Designing a minibinder against Paramecium prefoldin subunit 6

Target sequence: MAEQVQMLQSKIEEESKVLQTLQREMQKYIEGRQKLIEQSHENEIVKKELDLLEPEAKVYKLIASVLVSQTLQESKENVSKRLDFIGKEFKKVEDLIKENTNKQIAKKTSIQKMQEQLYQIVQAYQQSLNK

Starting binder sequence: SPFSEFVSRFKSFEEFESELQRTFKEFDKELRSGGGLAVVDIQDFEFEEFLEELKKELGITDEEAEKLRKAVKNFKREVRRIRRQ

Structure prediction before any mutation:
């Protein structure tokens, strides 16, 4: 009885620590997703501005403390490449979020089952004492 | 980091901030004389990576980093304001 309860409590604690790890990972994925959304927004603004320019307009990029001149064509290509990369990274993080969600559901279900088992053992023991 | 060698050229926050403000001032002058037909591509995530290098190499404070963020934000706003005129 005491050994069976201790083993089940220990396993619940183990599984709960795994669940906490998954939840911390999920928070990092969600933060990463938000950063990708912000990066995409910044690039879309630049893309819209570039689409309005005449061919002779000047385009600059800030690199550290220096403004570096770029051709309109180079700038459009760079924005397009950045948006493509961001889109691919967004897909990856969405897949990780989905996978983590499924793992969390499985762990929560496992913990709930073990908690119910523990409750049944304690109730059976208490009933045996009430005579 | 791609900025590591660049950052090593500066001895202090004040030296870097002065350089950045000089760059913005000279560009603002050029933009106004050219009729405001320019786009400046400033990516906040790239600038944040650069700020982390500044913290590492020059030991700048969070307060100093925020001051630089504001300088870049104000410059972006000023460039867009001039261009719309």
């Amino acid at each position: 009885m005491a050994e069976q309860v201790q083993m089940l409590q220990s396993k619940i604690e183990e599984e709960s620590k795994v669940l906490q790890t998954l939840q911390r990972e999920m928070q990092k994925y969600i933060e990463g997703r938000q950063k990708l959304i912000e990066q995409s927004h910044e690039n879309e603004i630049v893309k819209k501005e570039l689409d309005l320019l005449e061919p002779e307009a000047k385009v600059y990029k800030l690199i550290a403390s220096v403004l570096v001149s770029q051709t309109l064509q180079e700038s459009k290509e760079n924005v397009s490449k950045r948006l493509d990369f961001i889109g691919k990274e967004f897909k990856k993080v969405e897949d990780l979020i989905k996978e983590n969600t499924n793992k969390q559901i499985a762990k929560k279900t496992s913990i709930q089952k073990m908690q119910e088992q523990l409750y049944q053992i304690v109730q059976a023991y208490q009933q045996s004492l009430n005579k | 980091s791609p900025f590591s060698e660049f950052v090593s050229r500066f001895k202090s926050f004040e030296e870097f901030e002065s350089e950045l403000q000089r760059t913005f001032k000279e560009f603002d002058k050029e933009l106004r004389s050219g009729g405001g037909l320019a786009v400046v591509d400033i990516q906040d995530f790239e600038f944040e990576e650069f700020l982390e290098e500044l913290k590492k190499e020059l030991g700048i404070t969070d307060e100093e980093a925020e001051k630089l963020r504001k300088a870049v934000k104000n410059f972006k706003r000023e460039v867009r304001r001039i261009r719309r005129q």

Every structure and binding outcome here comes from a prediction model, and none has been measured.

1. The first swap is L20H, and the variant's predicted interaction with the target suffers. Leu20, on the binder's second helix, rests against Ser65 in a target loop. With histidine, the model cannot place the binder reliably. A rigid, polar ring probably fits this spot less well than leucine does. The starting design remains the parent, the best design so far and the basis for the next swap.

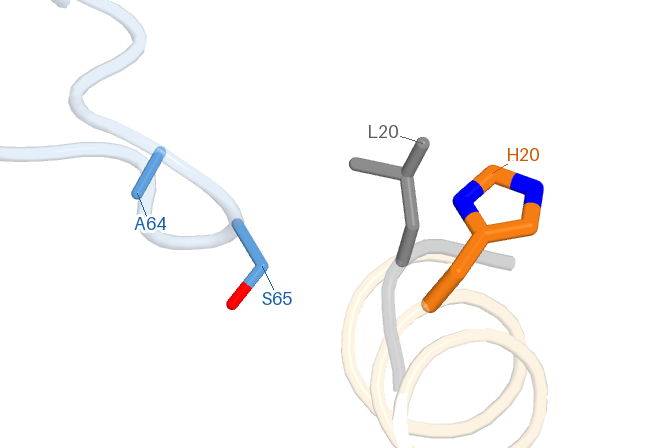
L20H overlaid on the parent's pose near target Ala64 and Ser65, with the old side chain gray, the new one orange and target residues blue. In every panel, a dashed line is a polar contact in that particular model; the text follows the consensus of the predictions, so the two can differ.

2. With E30Q, the modelled complex weakens. Binder Glu30, also on the second helix, only grazes target Lys58 and Tyr60, yet the glutamine variant has no dependable pose. Such faint contacts explain little, although losing a negative charge near Lys58 may contribute. The parent stays.

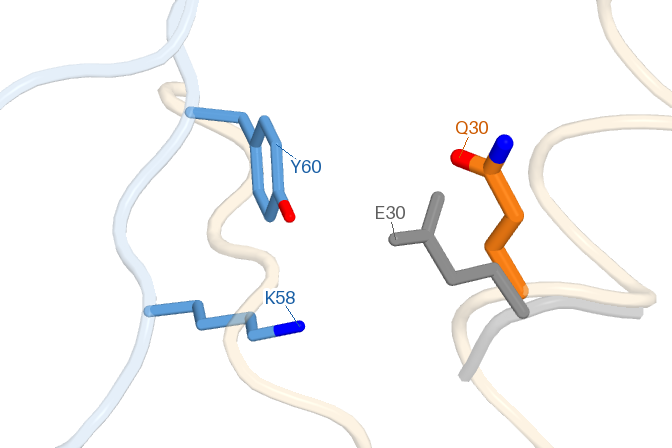
E30Q overlaid on the parent's pose, beside target Lys58 and Tyr60.

3. Compared with the parent, F45W ranks lower for predicted binding. Phe45, on the binder's third helix, leans on Gln39 in a target helix. Tryptophan is also aromatic, but it leaves the binder's placement uncertain, perhaps because its larger double ring does not fit. Phenylalanine is kept.

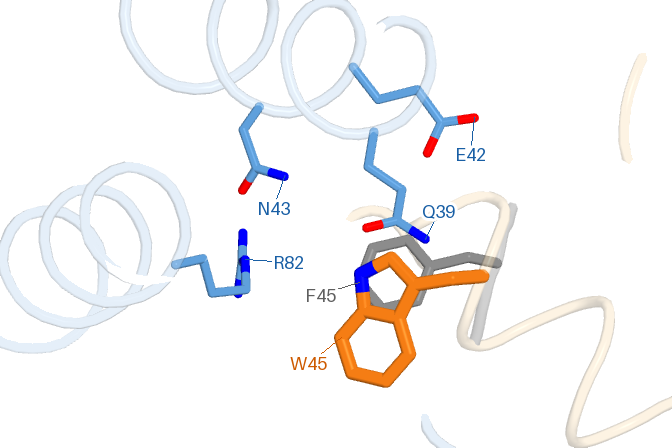
F45W overlaid on the parent's pose, among target Gln39, Glu42, Asn43 and Arg82.

4. For F24V, the model predicts impaired binding. Phe24 reaches from the binder's second helix to Leu62 on a target strand, and the valine variant yields no trustworthy complex. Both side chains are hydrophobic, so the likely problem is that valine is too short to fill the space. The swap is dropped.

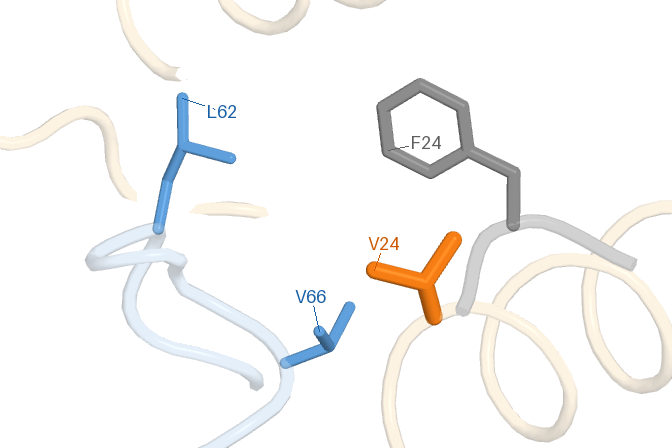
F24V with target Leu62 and Val66.

5. With R83F, the predicted interaction suffers. Arg83, on the binder's fourth helix, lies against target Glu49 and forms a salt bridge with it. Phenylalanine offers bulk but no charge to pair with the carboxylate, which may be why the model finds no convincing pose. Arginine stays.

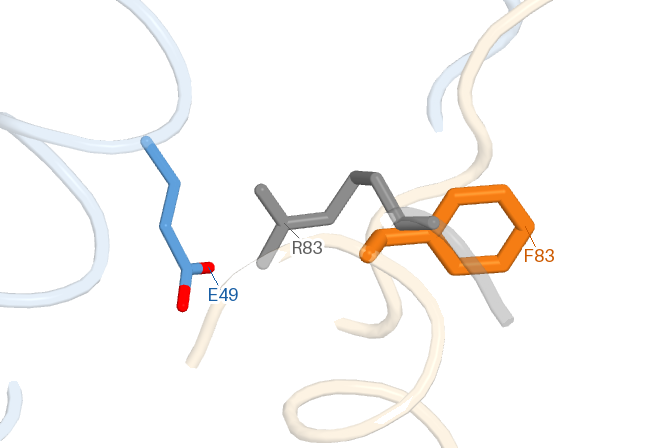
R83F next to target Glu49.

6. Owing to F27H, the computed complex weakens. Phe27, on the binder's second helix, covers target Tyr60 and Leu67, a largely nonpolar patch of strand. The histidine variant cannot be docked with confidence. Its smaller, more polar ring is presumably a poor match for that surface, and the parent is unchanged.

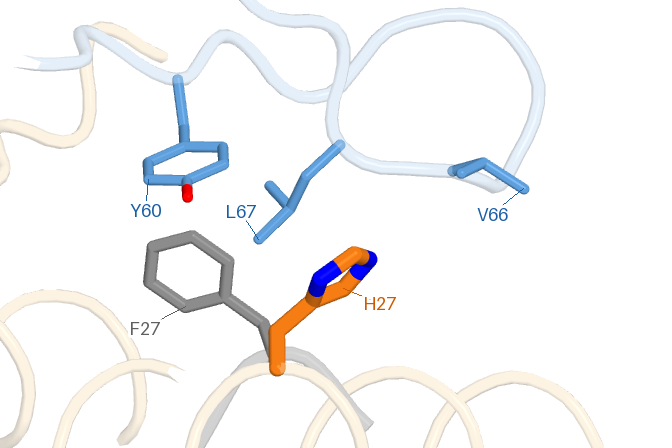
F27H with target Tyr60, Val66 and Leu67.

7. Against the parent, E19S ranks higher for predicted binding. Glu19, on the binder's second helix, merely brushes target Ser65, whereas serine forms a hydrogen bond with it. Nearby, binder Phe6 trades target Val66 for Ile63, while binder Phe16 and Leu20 pick up target Ala64 and Leu62, respectively. A short, polar side chain seems to let the helix settle against the target loop. This variant becomes the parent.

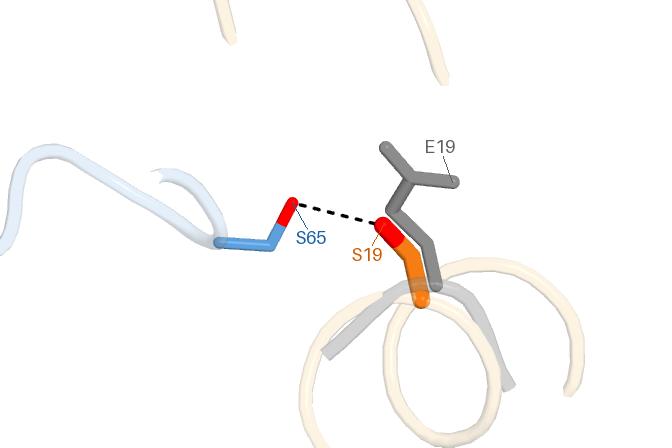
E19S beside target Ser65.

8. The prediction for I42A is severely impaired binding. Ile42, in the loop after the binder's strand, sits against target Leu62. With alanine, no reliable pose emerges. Cutting the side chain to a methyl group probably leaves a gap in the hydrophobic packing around Leu62, much as in step 4. Isoleucine is retained.

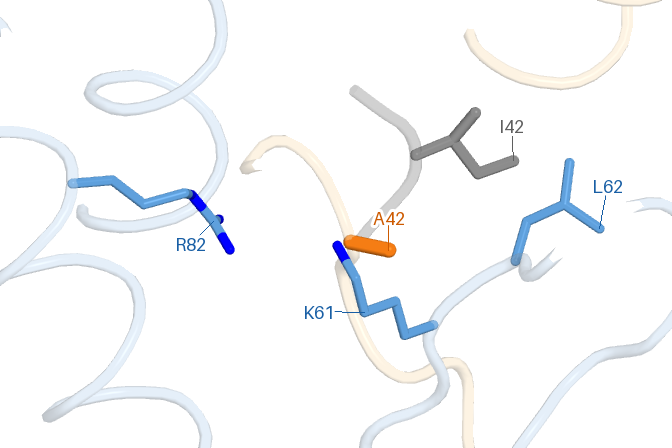
I42A overlaid on the parent's pose, near target Lys61, Leu62 and Arg82.

9. With Q43D, the predicted interaction benefits greatly. Gln43, in the same binder loop, hydrogen-bonds to target Asn43 and lies against target Arg82. Aspartate gives up the hydrogen bond but adds a salt bridge to Arg82, a charge match that plausibly drives the gain. Binder Phe45 also reaches target Phe85 and Ile86. Target Glu42 gains a salt bridge from binder Arg80 and no longer has the like charge of binder Asp44 close by. The new parent carries E19S and Q43D.

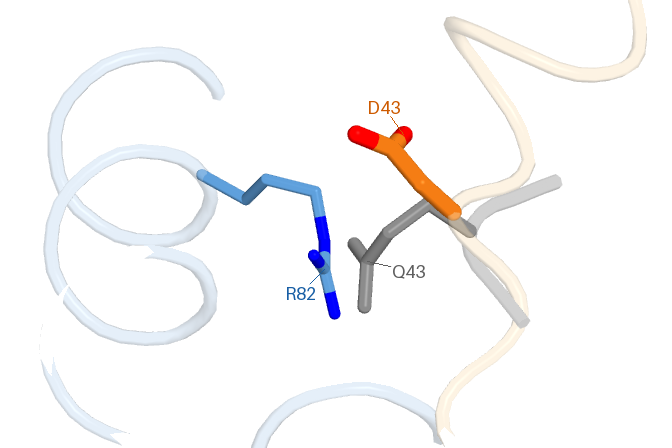
Q43D beside target Arg82, with the earlier binder overlaid on the new pose.

10. After L37K, the modelled complex holds about as well as before. Leu37, just ahead of the binder's strand, makes a backbone hydrogen bond with target Lys58. Lysine only skims target Ala57 and Lys58, so that bond at the edge of the strand pairing appears dispensable. With no gain, the parent stays.

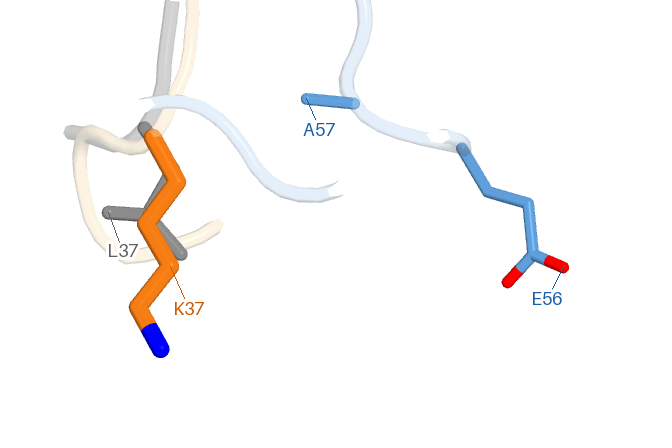
L37K near target Glu56 and Ala57.

11. Benchmarked against the parent, F75I ranks lower for predicted binding. Phe75 extends from the binder's fourth helix to target Leu67, but isoleucine makes no lasting contact with the target. Binder Phe24 now touches Leu67, while binder Asp41 and Arg80 lose their packing against target Val46 and Glu49, respectively. The reach of the aromatic ring seems to matter, and the swap is discarded.

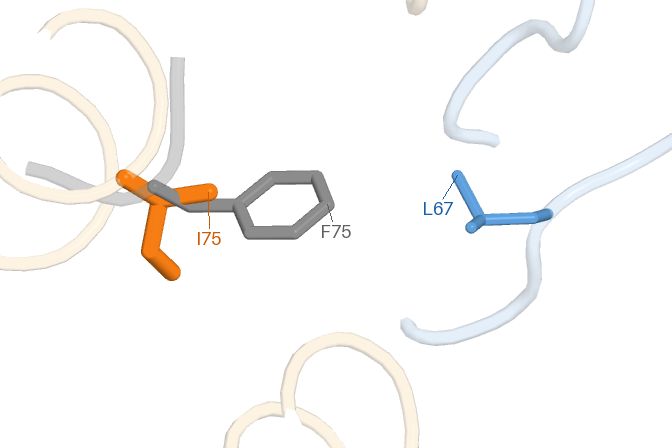
F75I with target Leu67.

12. For F6E, the model predicts essentially unaltered binding. Phe6, on the binder's first helix, touches target Ile63 and Ala64, and glutamate keeps only Ala64. Binder Thr23 gains target Val66, while binder Leu37 loses its backbone bond to target Lys58. Tolerance of so different a side chain suggests that position 6 is peripheral. The parent stands.

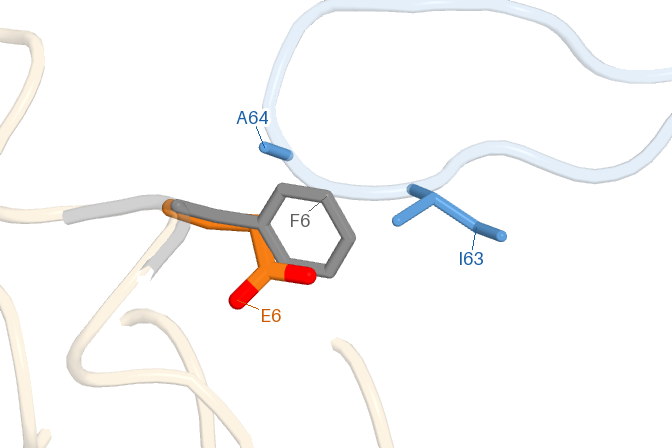
F6E beside target Ile63 and Ala64.

13. With E46Q, the predicted interaction is largely unaffected. Glu46, on the binder's third helix, forms a salt bridge with target Lys61, whereas glutamine just brushes target Leu62. A salt bridge can be worth little when water solvates the separate charges nearly as well, which may be the case here. The swap is not adopted.

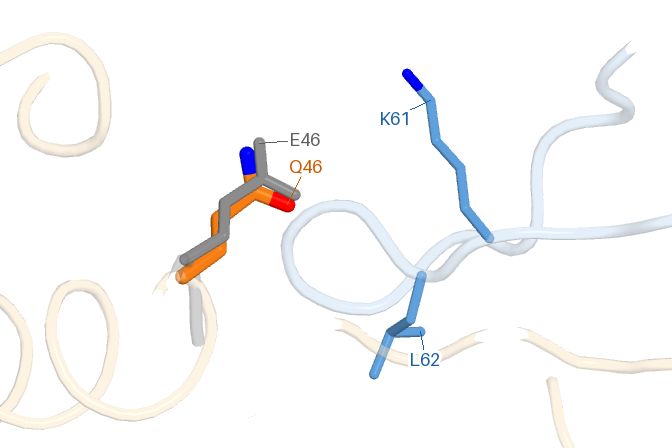
E46Q with target Lys61 and Leu62.

14. With K76L, the computed complex stays about as strong. In the parent, Lys76 on the binder's fourth helix pairs with target Glu42; leucine has no persistent target contact. Binder Phe6, Phe16 and Leu20 lose the packing gained in step 7, while binder Phe6, Val40 and Val72 gain target Val66, Leu67 and Leu62, respectively. Either the salt bridge matters little or the new packing offsets its loss. The parent keeps lysine.

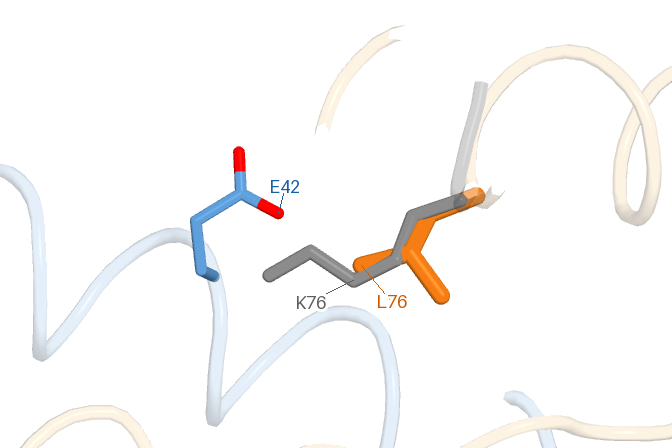
K76L near target Glu42.

15. Set against the parent, K76D ranks far lower for predicted binding. The salt bridge from binder Lys76 to target Glu42 is lost, and the model cannot settle on a pose. Since neutral leucine is tolerated, the missing bridge alone is an unlikely cause. Repulsion between aspartate and Glu42 fits both results better. The swap is rejected.

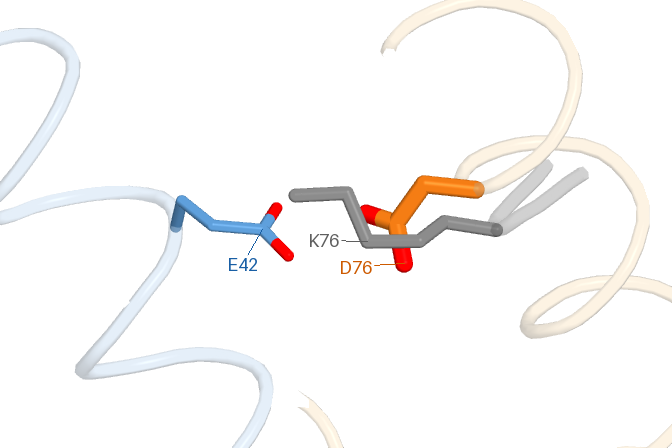
K76D overlaid on the parent's pose, near target Glu42.

16. The model's verdict on L20V is greatly impaired binding. Binder Leu20 now contacts both Leu62 and Ser65 of the target, and valine leaves the complex poorly defined. Valine is shorter and less favorable in a helix. Together with step 1, this suggests that the position needs leucine's length and shape as well as its nonpolar character. Leucine stays.

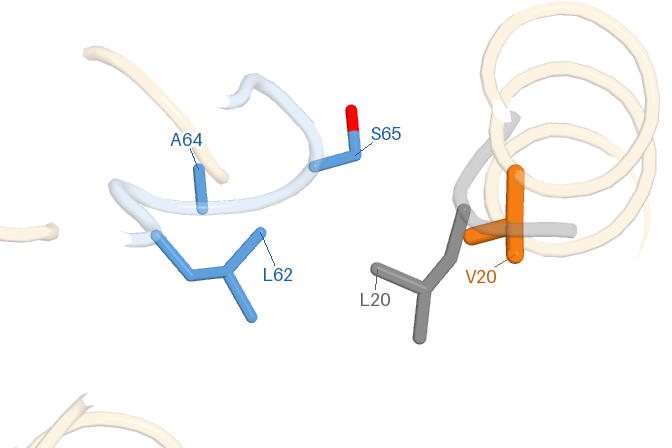
L20V overlaid on the parent's pose, with target Leu62, Ala64 and Ser65.

17. With F16Y, the predicted interaction hardly changes. Phe16, on the binder's second helix, lies over target Ala64 and Ser65. Tyrosine keeps that packing and adds a hydrogen bond to the Ala64 backbone. Binder Thr23 gains target Val66, but binder Phe24 loses target Leu62, and binder Leu37 loses its backbone bond to target Lys58. These gains and losses may cancel, and the parent is retained.

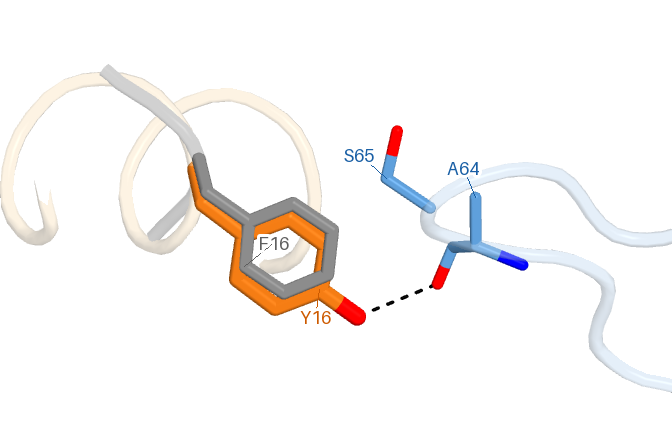
F16Y against target Ala64 and Ser65.

18. Owing to S19W, the modelled complex weakens sharply. Binder Ser19 hydrogen-bonds to target Ser65, while tryptophan instead presses against Ser65 and Val66. Binder Phe3 gains target Ala64, but the packing that Phe6, Phe16 and Leu20 acquired in step 7 disappears. That packing also goes in step 14 at no evident cost, so tryptophan's bulk or the lost hydrogen bond is the likelier cause. Serine, smaller than either glutamate or tryptophan, stays.

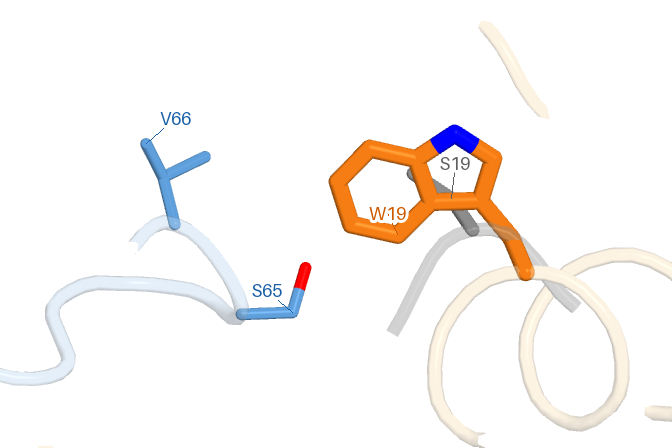
S19W with target Ser65 and Val66.

19. Compared with the parent, D44F ranks higher for predicted binding. Asp44, on the binder's third helix, has no consistent target contact in the parent, whereas phenylalanine lies against target Gln39. Binder Leu37 gains target Glu56 and Ala57, and binder Phe6 returns to target Val66 as the extra packing from step 7 is lost. The ring probably helps by covering more of the target helix, and removing an acid from the region of target Glu42 may help too. This swap is carried forward.

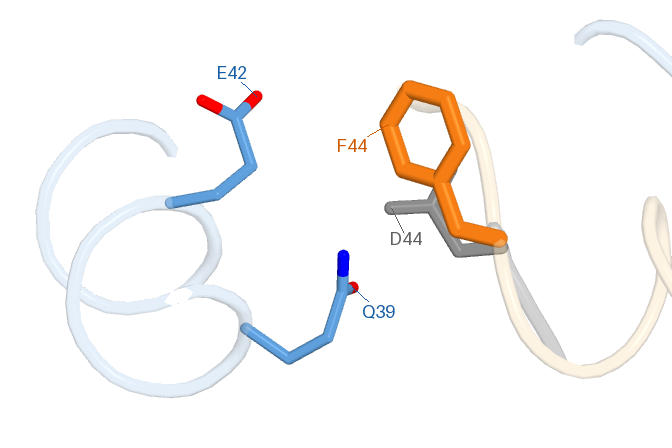
D44F near target Gln39 and Glu42.

The best design combines E19S, Q43D and D44F. Its predicted binding is far better than that of the starting design, and its interface is modelled with confidence.

Final binder sequence: SPFSEFVSRFKSFEEFESSLQRTFKEFDKELRSGGGLAVVDIDFFEFEEFLEELKKELGITDEEAEKLRKAVKNFKREVRRIRRQ

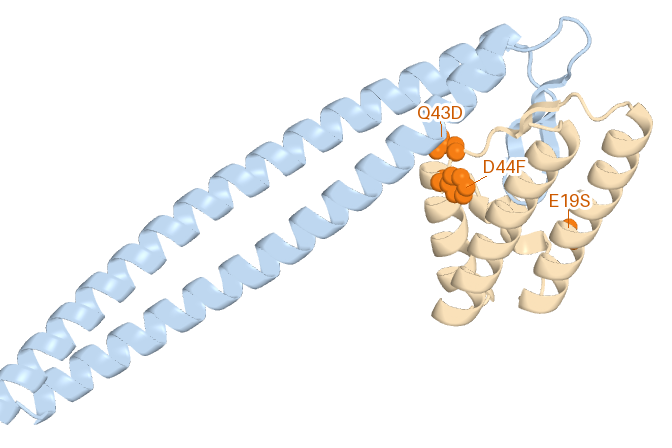
The final complex, with the target pale blue, the binder pale orange and the side chains that differ from the start as orange spheres.

The predictions favor a binder that pairs its strand with the target's and surrounds that pairing with well-fitted hydrophobic side chains. Binder Val39 and Asp41, neither of which is varied here, make backbone hydrogen bonds along target Lys58, Tyr60 and Leu62. Beside them, binder Phe24 and Ile42 cover target Leu62, binder Phe27 and Phe75 cover target Leu67, and binder Leu20 meets target Ser65. Smaller or more polar replacements at these positions are disfavored. Binder position 19 does best with a small, polar serine, although its hydrogen bond to Ser65 does not persist in the final model.

On the target's helices, the predictions favor phenylalanine at binder positions 44 and 45, both against Gln39, with Phe45 also reaching Leu36, Phe85 and Ile86. They also favor matched charges: binder Asp43 opposite target Arg82, and binder Arg83 opposite target Glu49. Binder positions 6, 16, 37 and 46 tolerate the swaps tried, and position 76 accepts lysine or leucine. Beyond trimming the hydrophobic contacts, the changes to avoid are tryptophan at binder position 19 or 45, glutamine in place of binder Glu30, and an acid at binder position 76, facing target Glu42.